User: What chemical problem does this site pose? The target is a polyketide cyclase/dehydrase/lipid transport protein from Lapillicoccus, and the design is a 63-residue minibinder.

Target: MRRTIEVAGPAPVGEVWERYAVVSAWRTWSPPIRHVDATAPRIAPGVTGLVRGPAGVLVTFRVDEVDEERRTWAWEVRSGPVAARLEHGVRVAEGDAGSVTTLTVDGPAAVALVYPEVARIALHRLVAA

Starting binder: DDDKLFDILFVKVFKIIQYLVKKPSFDHGDGGEEFGSEDEEEEEARLIARRFRRLLEEVFLPP

Modelled complex:
């Protein structure tokens, strides 16, 4: 199943992109992220790593695609039986009122239907001033 | 405070997703697997998603 959500906020698109692209910045807008180990400090095709969350949650990942000019990227994530492809982007909001970020989840129906609702909270922080 | 509450909800959502993904009982083990297995999983996931969206909007995304 493939599902897309969008969240708008006041942050400039360039700042939002850096919050996506710099791995150590993930924990600043995504509350469950305790720690991230990655093969590089910035996302790029082939970067892999491990995200540590609360209650011993461990998520492994591999970055598939990064387009710095379009401000889009895609990665695959796995935690035990749960696996999905996530696609992200950010664009300028109309009227110079900040940015709009997108998340597309491609995976099992449970992931694609349930995860985006939790992700909205993190995405609102991502695009915040 | 809000981060602690979000962590608790995240762990609950994560465990629910794990249960739904690996739940072989969507086929119910009775051999009638294809007629409702994926539709039941999707329908249950939609109900859970609506409940979480409402809760999260009230708690974390107030007007």
């Amino acid at each position: 199943m493939r599902r897309t959500i969008e969240v708008a906020g006041p942050a400039p698109v360039g700042e939002v992109w850096e919050r996506y692209a710099v791995v150590s910045a993930w924990r600043t807008w995504s509350p469950p992220i305790r720690h991230v180990d990655a093969t590089a400090p910035r996302i790029a095709p082939g970067v892999t790593g491990l995200v540590r969350g609360p209650a011993g949650v461990l998520v492994t990942f591999r970055v598939d695609e990064v387009d710095e000019e379009r401000r889009t990227w895609a990665w695959e994530v796995r935690s035990g039986p749960v696996a999905a492809r996530l696609e992200h982007g950010v664009r300028v909001a109309e009227g110079d009122a900040g940015s709009v970020t997108t998340l597309t989840v491609d995976g099992p129906a449970a992931v694609a239907l349930v995860y985006p609702e939790v992700a909205r909270i993190a995405l609102h922080r991502l695009v915040a001033a | 405070d809000d981060d602690k509450l979000f962590d608790i909800l995240f762990v609950k959502v994560f465990k629910i997703i794990q249960y739904l993904v690996k739940k072989p009982s969507f086929d119910h083990g009775d051999g009638g697997e294809e007629f409702g297995s994926e539709d039941e999983e999707e329908e249950e996931a939609r109900l859970i998603a609506r409940r979480f969206r409402r809760l999260l909007e009230e708690v974390f995304l107030p007007p």

Reply: The binder has to cover a largely nonpolar surface, rich in valine, proline and alanine, while accommodating several arginines and a glutamate. It brings two helices to the task. The structures here are computed, and every effect on binding comes from assessing those modelled interfaces, not from measurement.

Each variant swaps binder residues in the template, meaning the best design so far, and is compared with it.

User: What does p.Phe52Ile do in helix 2?

Reply: Computed binding goes up, and this variant becomes the template. The phenylalanine rests against target Val114, whereas isoleucine only grazes target Val114, Glu117 and Val118. Binder Ile48 also loses its contact with that Val114. The smaller side chain may fit more comfortably, but the contacts don't explain the gain.

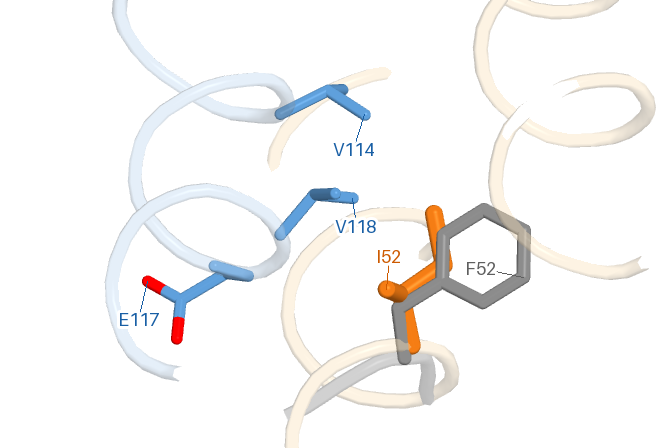
The p.Phe52Ile swap, with the old side chain in gray, the new one in orange, and target Val114, Glu117 and Val118 in blue. Throughout, dashed lines are the polar contacts of just the one model drawn; a bond that most other predictions lack is treated as absent in the text.

User: And p.Gly29Ala, in the loop?

Reply: Predicted binding is essentially unchanged, so the template keeps glycine. Neither residue makes lasting contact with the target, which probably leaves the added methyl group nothing to contribute.

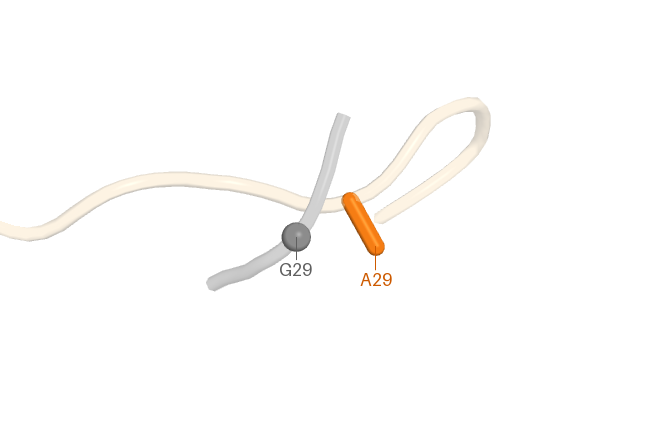
The p.Gly29Ala swap, with no target residue near enough to draw.

User: What about p.Val21Ile together with p.Lys22Ile, in helix 1?

Reply: The pair is predicted to be tolerated, without benefit, and neither swap is kept. Both positions still touch target Pro81. Binder Ile21 also reaches target Val82 and Pro108, while binder Phe14 gains target Val82 and binder Ile17 gains target Ala110. Extra nonpolar contact alone seems insufficient here.

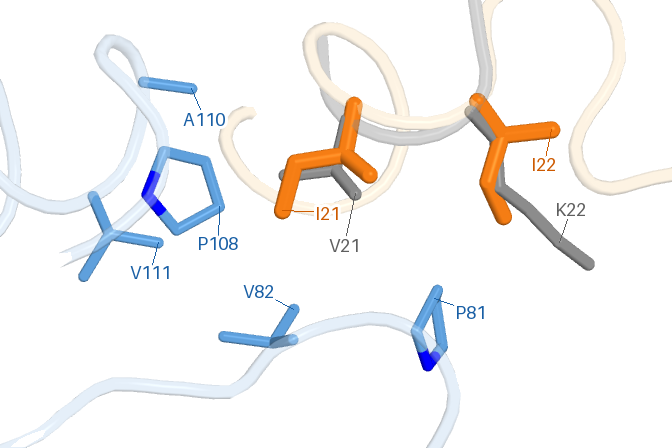
The p.Val21Ile and p.Lys22Ile swaps, with target Pro81, Val82, Pro108, Ala110 and Val111.

User: How does p.Lys22Arg fare?

Reply: Computed binding holds level, and lysine stays. Both side chains lie against target Pro81, and each offers a hydrocarbon stem with a positive tip, so they plausibly do the same job.

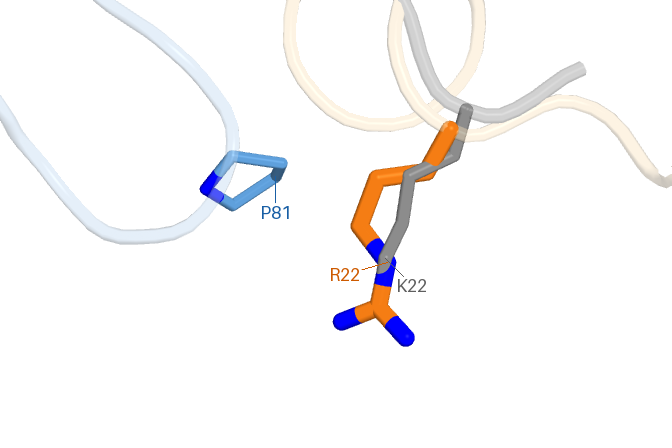
The p.Lys22Arg swap beside target Pro81.

User: What happens with the charge reversal p.Lys4Glu?

Reply: It is predicted to be neutral and isn't adopted. This helix 1 position has no stable target partner with either residue, which may be why the sign of its charge matters little.

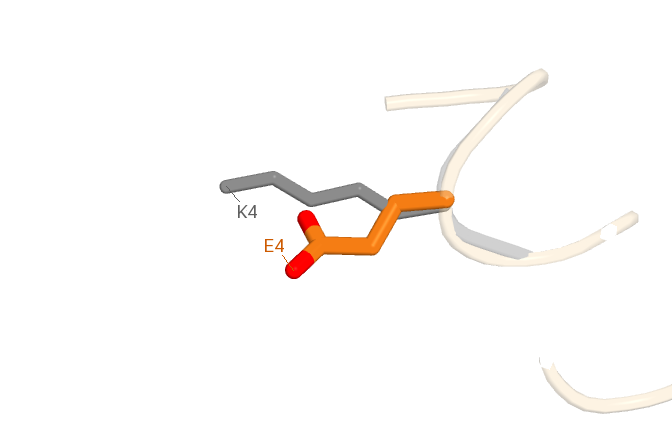
The p.Lys4Glu swap, with no target residue within drawing range.

User: And p.Leu20Met, further along that helix?

Reply: Predicted binding is about the same, so leucine remains. Methionine takes over the contact with target Ala110, and binder Val21 picks up target Pro108. One medium-sized nonpolar side chain apparently stands in for the other.

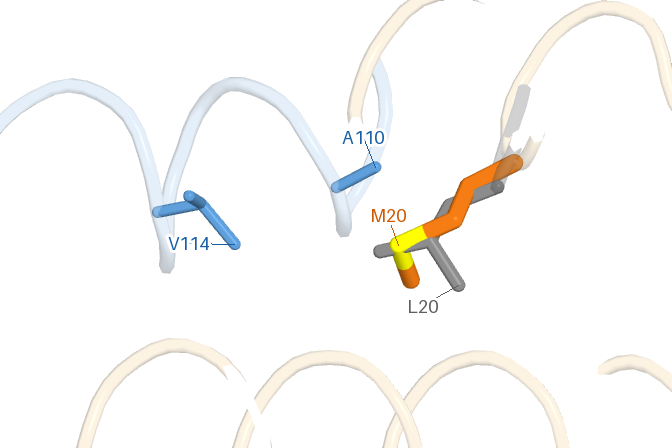
The p.Leu20Met swap, with target Ala110 and Val114.

User: What does p.Ala49Ser do in helix 2?

Reply: Computed binding barely moves, and the template retains alanine. Serine preserves the contact with target Val114, touches target Leu113 and hydrogen-bonds to that leucine's backbone. The bond may merely repay the cost of taking a hydroxyl out of water.

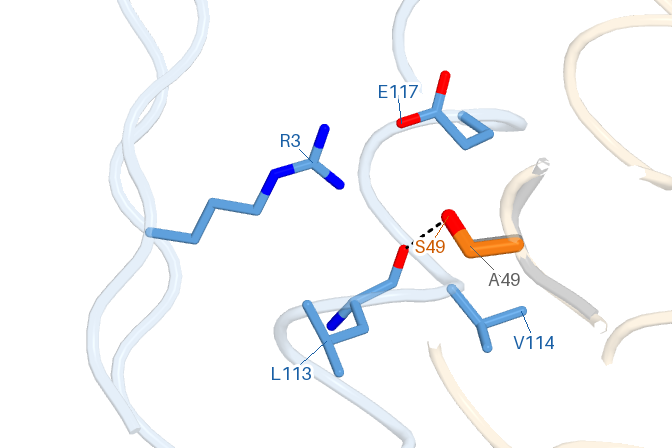
The p.Ala49Ser swap, with target Arg3, Leu113, Val114 and Glu117.

User: How about p.Asp1Ser combined with p.Leu56Val?

Reply: Predicted binding is much stronger, and both swaps join Ile52 in the template. Binder position 1 has no persistent target contact before or after. In helix 2, Leu56 touches target Val118 and Ile121, while the shorter valine keeps only the latter.

Helix 1 meanwhile gains contacts: binder Asp3 with target Pro31, binder Phe6 with target Ala122, and binder Leu9 with target Val118. Binder Leu61 loses target Ile121. Less bulk at position 56 may let helix 1 settle closer, but no variant separates the swaps, so neither can take the credit.

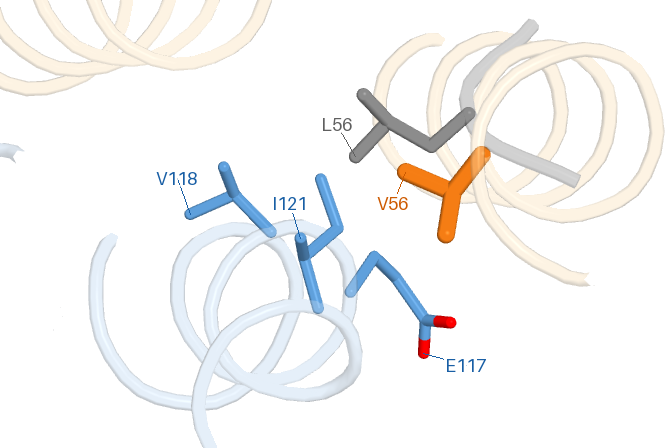
The p.Leu56Val swap, with target Glu117, Val118 and Ile121.

User: What comes of p.Phe10Leu in helix 1?

Reply: It is predicted to be tolerated, with no gain, so phenylalanine stays. Leucine holds on to target Pro32 and Pro54 and trades target Val57 for Val118. This suggests that nonpolar bulk serves here with or without a ring.

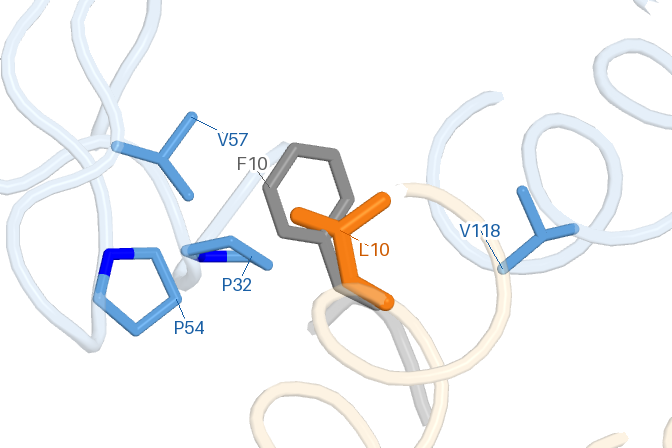
The p.Phe10Leu swap, with target Pro32, Pro54, Val57 and Val118.

User: And p.Phe14Leu with p.Phe60Arg, one in each helix?

Reply: Computed binding goes down sharply, and the template keeps both phenylalanines. Binder Phe14 spans target Val57 and Ser79, but leucine reaches only the valine. Binder Phe60 covers target Ile121, whereas arginine finds no regular partner. Binder Phe10 also loses target Val57 and binder Leu61 loses target His124, though binder Gln18 gains target Pro81.

Reduced nonpolar coverage is a likely cause, but either swap, or both, could be responsible.

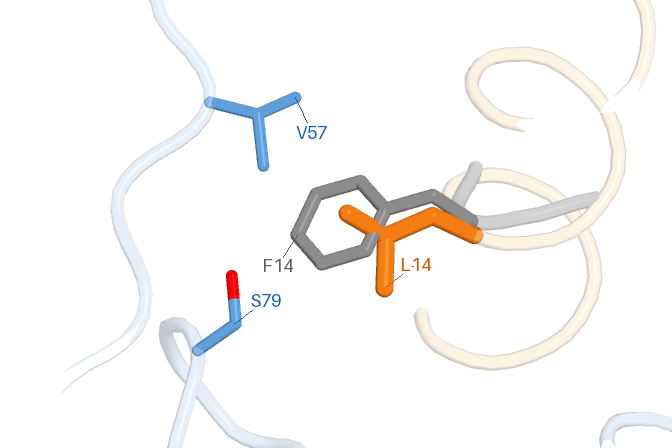
The p.Phe14Leu swap, with target Val57 and Ser79.

User: What does p.Ile17Trp do in helix 1?

Reply: It is predicted to weaken binding greatly, so isoleucine remains. The isoleucine sits among target Val82, Val114 and Tyr115. Tryptophan keeps these, adds target Ala110 and Val111, and hydrogen-bonds to that alanine's backbone. Binder Ala45 gains target Ala110, and binder Ile52 gains target Val118 as binder Leu9 loses it.

The added contacts don't account for the decline. Perhaps the large indole is too bulky for this spot and disturbs how the helix sits.

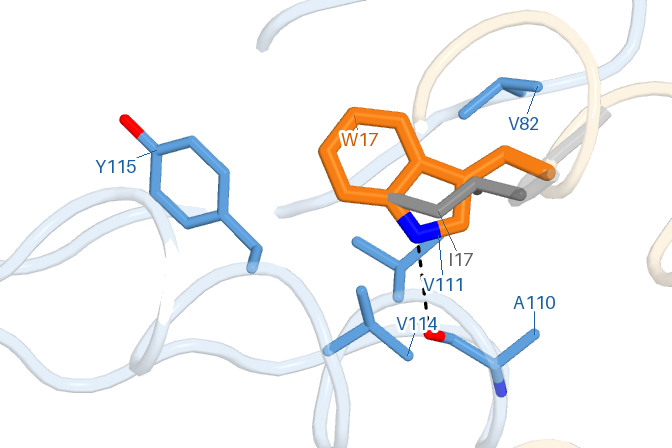
The p.Ile17Trp swap, with target Val82, Ala110, Val111, Val114 and Tyr115.

User: How does p.Lys22Tyr compare?

Reply: Predicted binding is similar, and the template stands. Tyrosine meets target Pro81 as lysine does. Binder Gln18 adds a hydrogen bond to the backbone of target Ser79, and binder Val21 reaches target Val82 and Pro108, to no evident advantage. Position 22 appears to accept quite different chemistries.

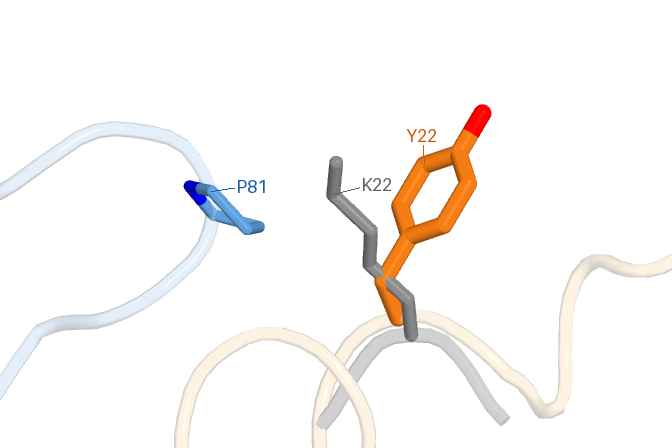
The p.Lys22Tyr swap beside target Pro81.

User: What about p.Leu9Arg, also in helix 1?

Reply: This swap is predicted to be severely damaging and is left out. Leucine leans on target Val118, while arginine makes no sustained target contact. Binder Asp3, Phe6 and Phe10 also lose target Pro31, Ala122 and Val57, respectively. A charged group probably suits this nonpolar patch poorly and unsettles the neighbouring turns of the helix.

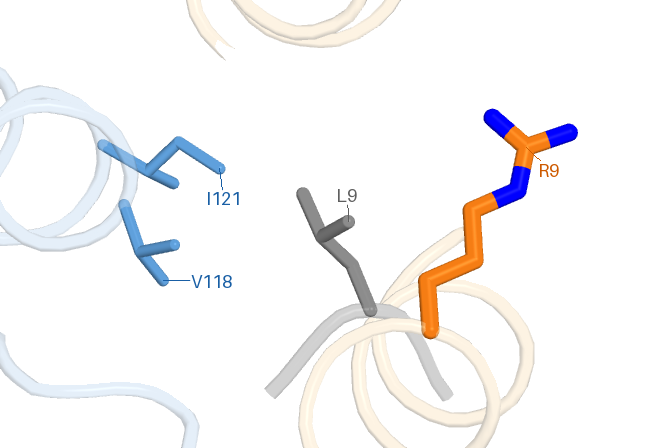
The p.Leu9Arg swap, with target Val118 and Ile121.

User: And p.Val21Trp?

Reply: Computed binding stays roughly where it is, so valine is retained. Tryptophan extends the contact from target Pro81 to Val82 and Pro108. Binder Ile17 trades target Val82 for Ala110, binder Lys22 loses target Pro81, and binder Ile48 loses target Val114. There seems to be more room here than at position 17, with gains and losses perhaps cancelling.

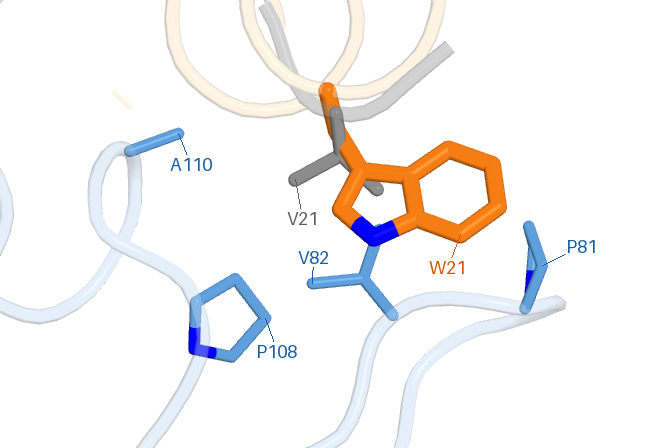
The p.Val21Trp swap, with target Pro81, Val82, Pro108 and Ala110.

User: What does p.Asp2Thr do at the start of helix 1?

Reply: It is predicted to leave binding much as it is, and aspartate stays. Both residues only brush target Arg125, so the negative charge probably contributes little.

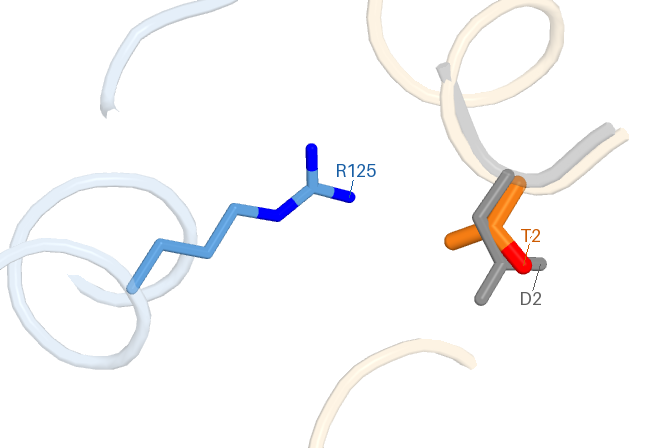
The p.Asp2Thr swap near target Arg125.

User: How does p.Phe10Ile fare?

Reply: Predicted binding is comparable, and the swap isn't carried forward. Like leucine, isoleucine keeps target Pro32 and Pro54 and exchanges target Val57 for Val118. The position seems to accommodate several nonpolar shapes.

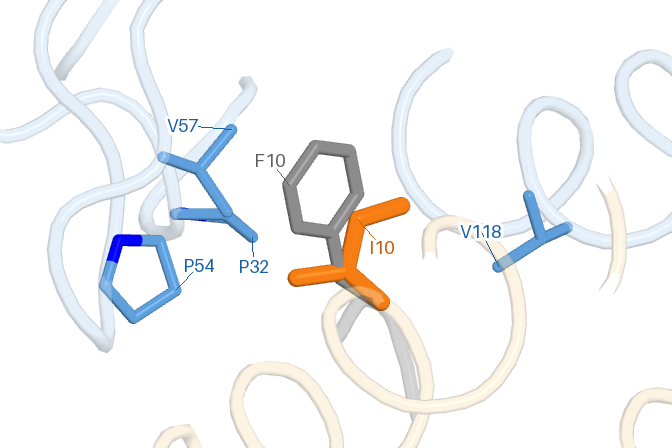
The p.Phe10Ile swap, with target Pro32, Pro54, Val57 and Val118.

User: Which design is best overall?

Reply: It is the template carrying p.Asp1Ser, p.Phe52Ile and p.Leu56Val. Its predicted binding is much stronger than the starting binder's, and its interface is modelled with confidence.

Final binder: SDDKLFDILFVKVFKIIQYLVKKPSFDHGDGGEEFGSEDEEEEEARLIARRIRRLVEEVFLPP

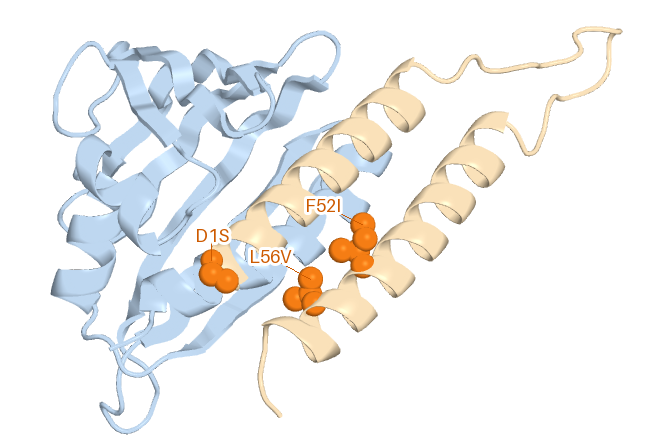
The whole final complex, with the target in pale blue, the binder in pale orange, and side chains that differ from the start as orange spheres.

User: So what does this target want from a binder?

Reply: The predictions favor a nonpolar face on helix 1: Leu9 against target Val118, Ile17 among target Val82, Val114 and Tyr115, and phenylalanine, leucine or isoleucine at position 10. Binder Phe14 and Phe60 are best kept, though they are tested only together. The model also places binder Phe6 on target Pro31 and Pro32, and salt-bridges binder Asp3, Asp7 and Arg53 to target Arg125, Arg34 and Glu117, respectively, but no variant tests those positions.

On helix 2, the predictions favor compact, branched side chains: isoleucine at 52 and possibly valine at 56, whose effect isn't separated from that of Ser1. The swaps tried at binder positions 2, 4, 20, 21, 22, 29 and 49 make little computed difference, even when they add contacts. What the predictions warn against is arginine at 9, the bulk of tryptophan at 17, and leucine at 14 combined with arginine at 60.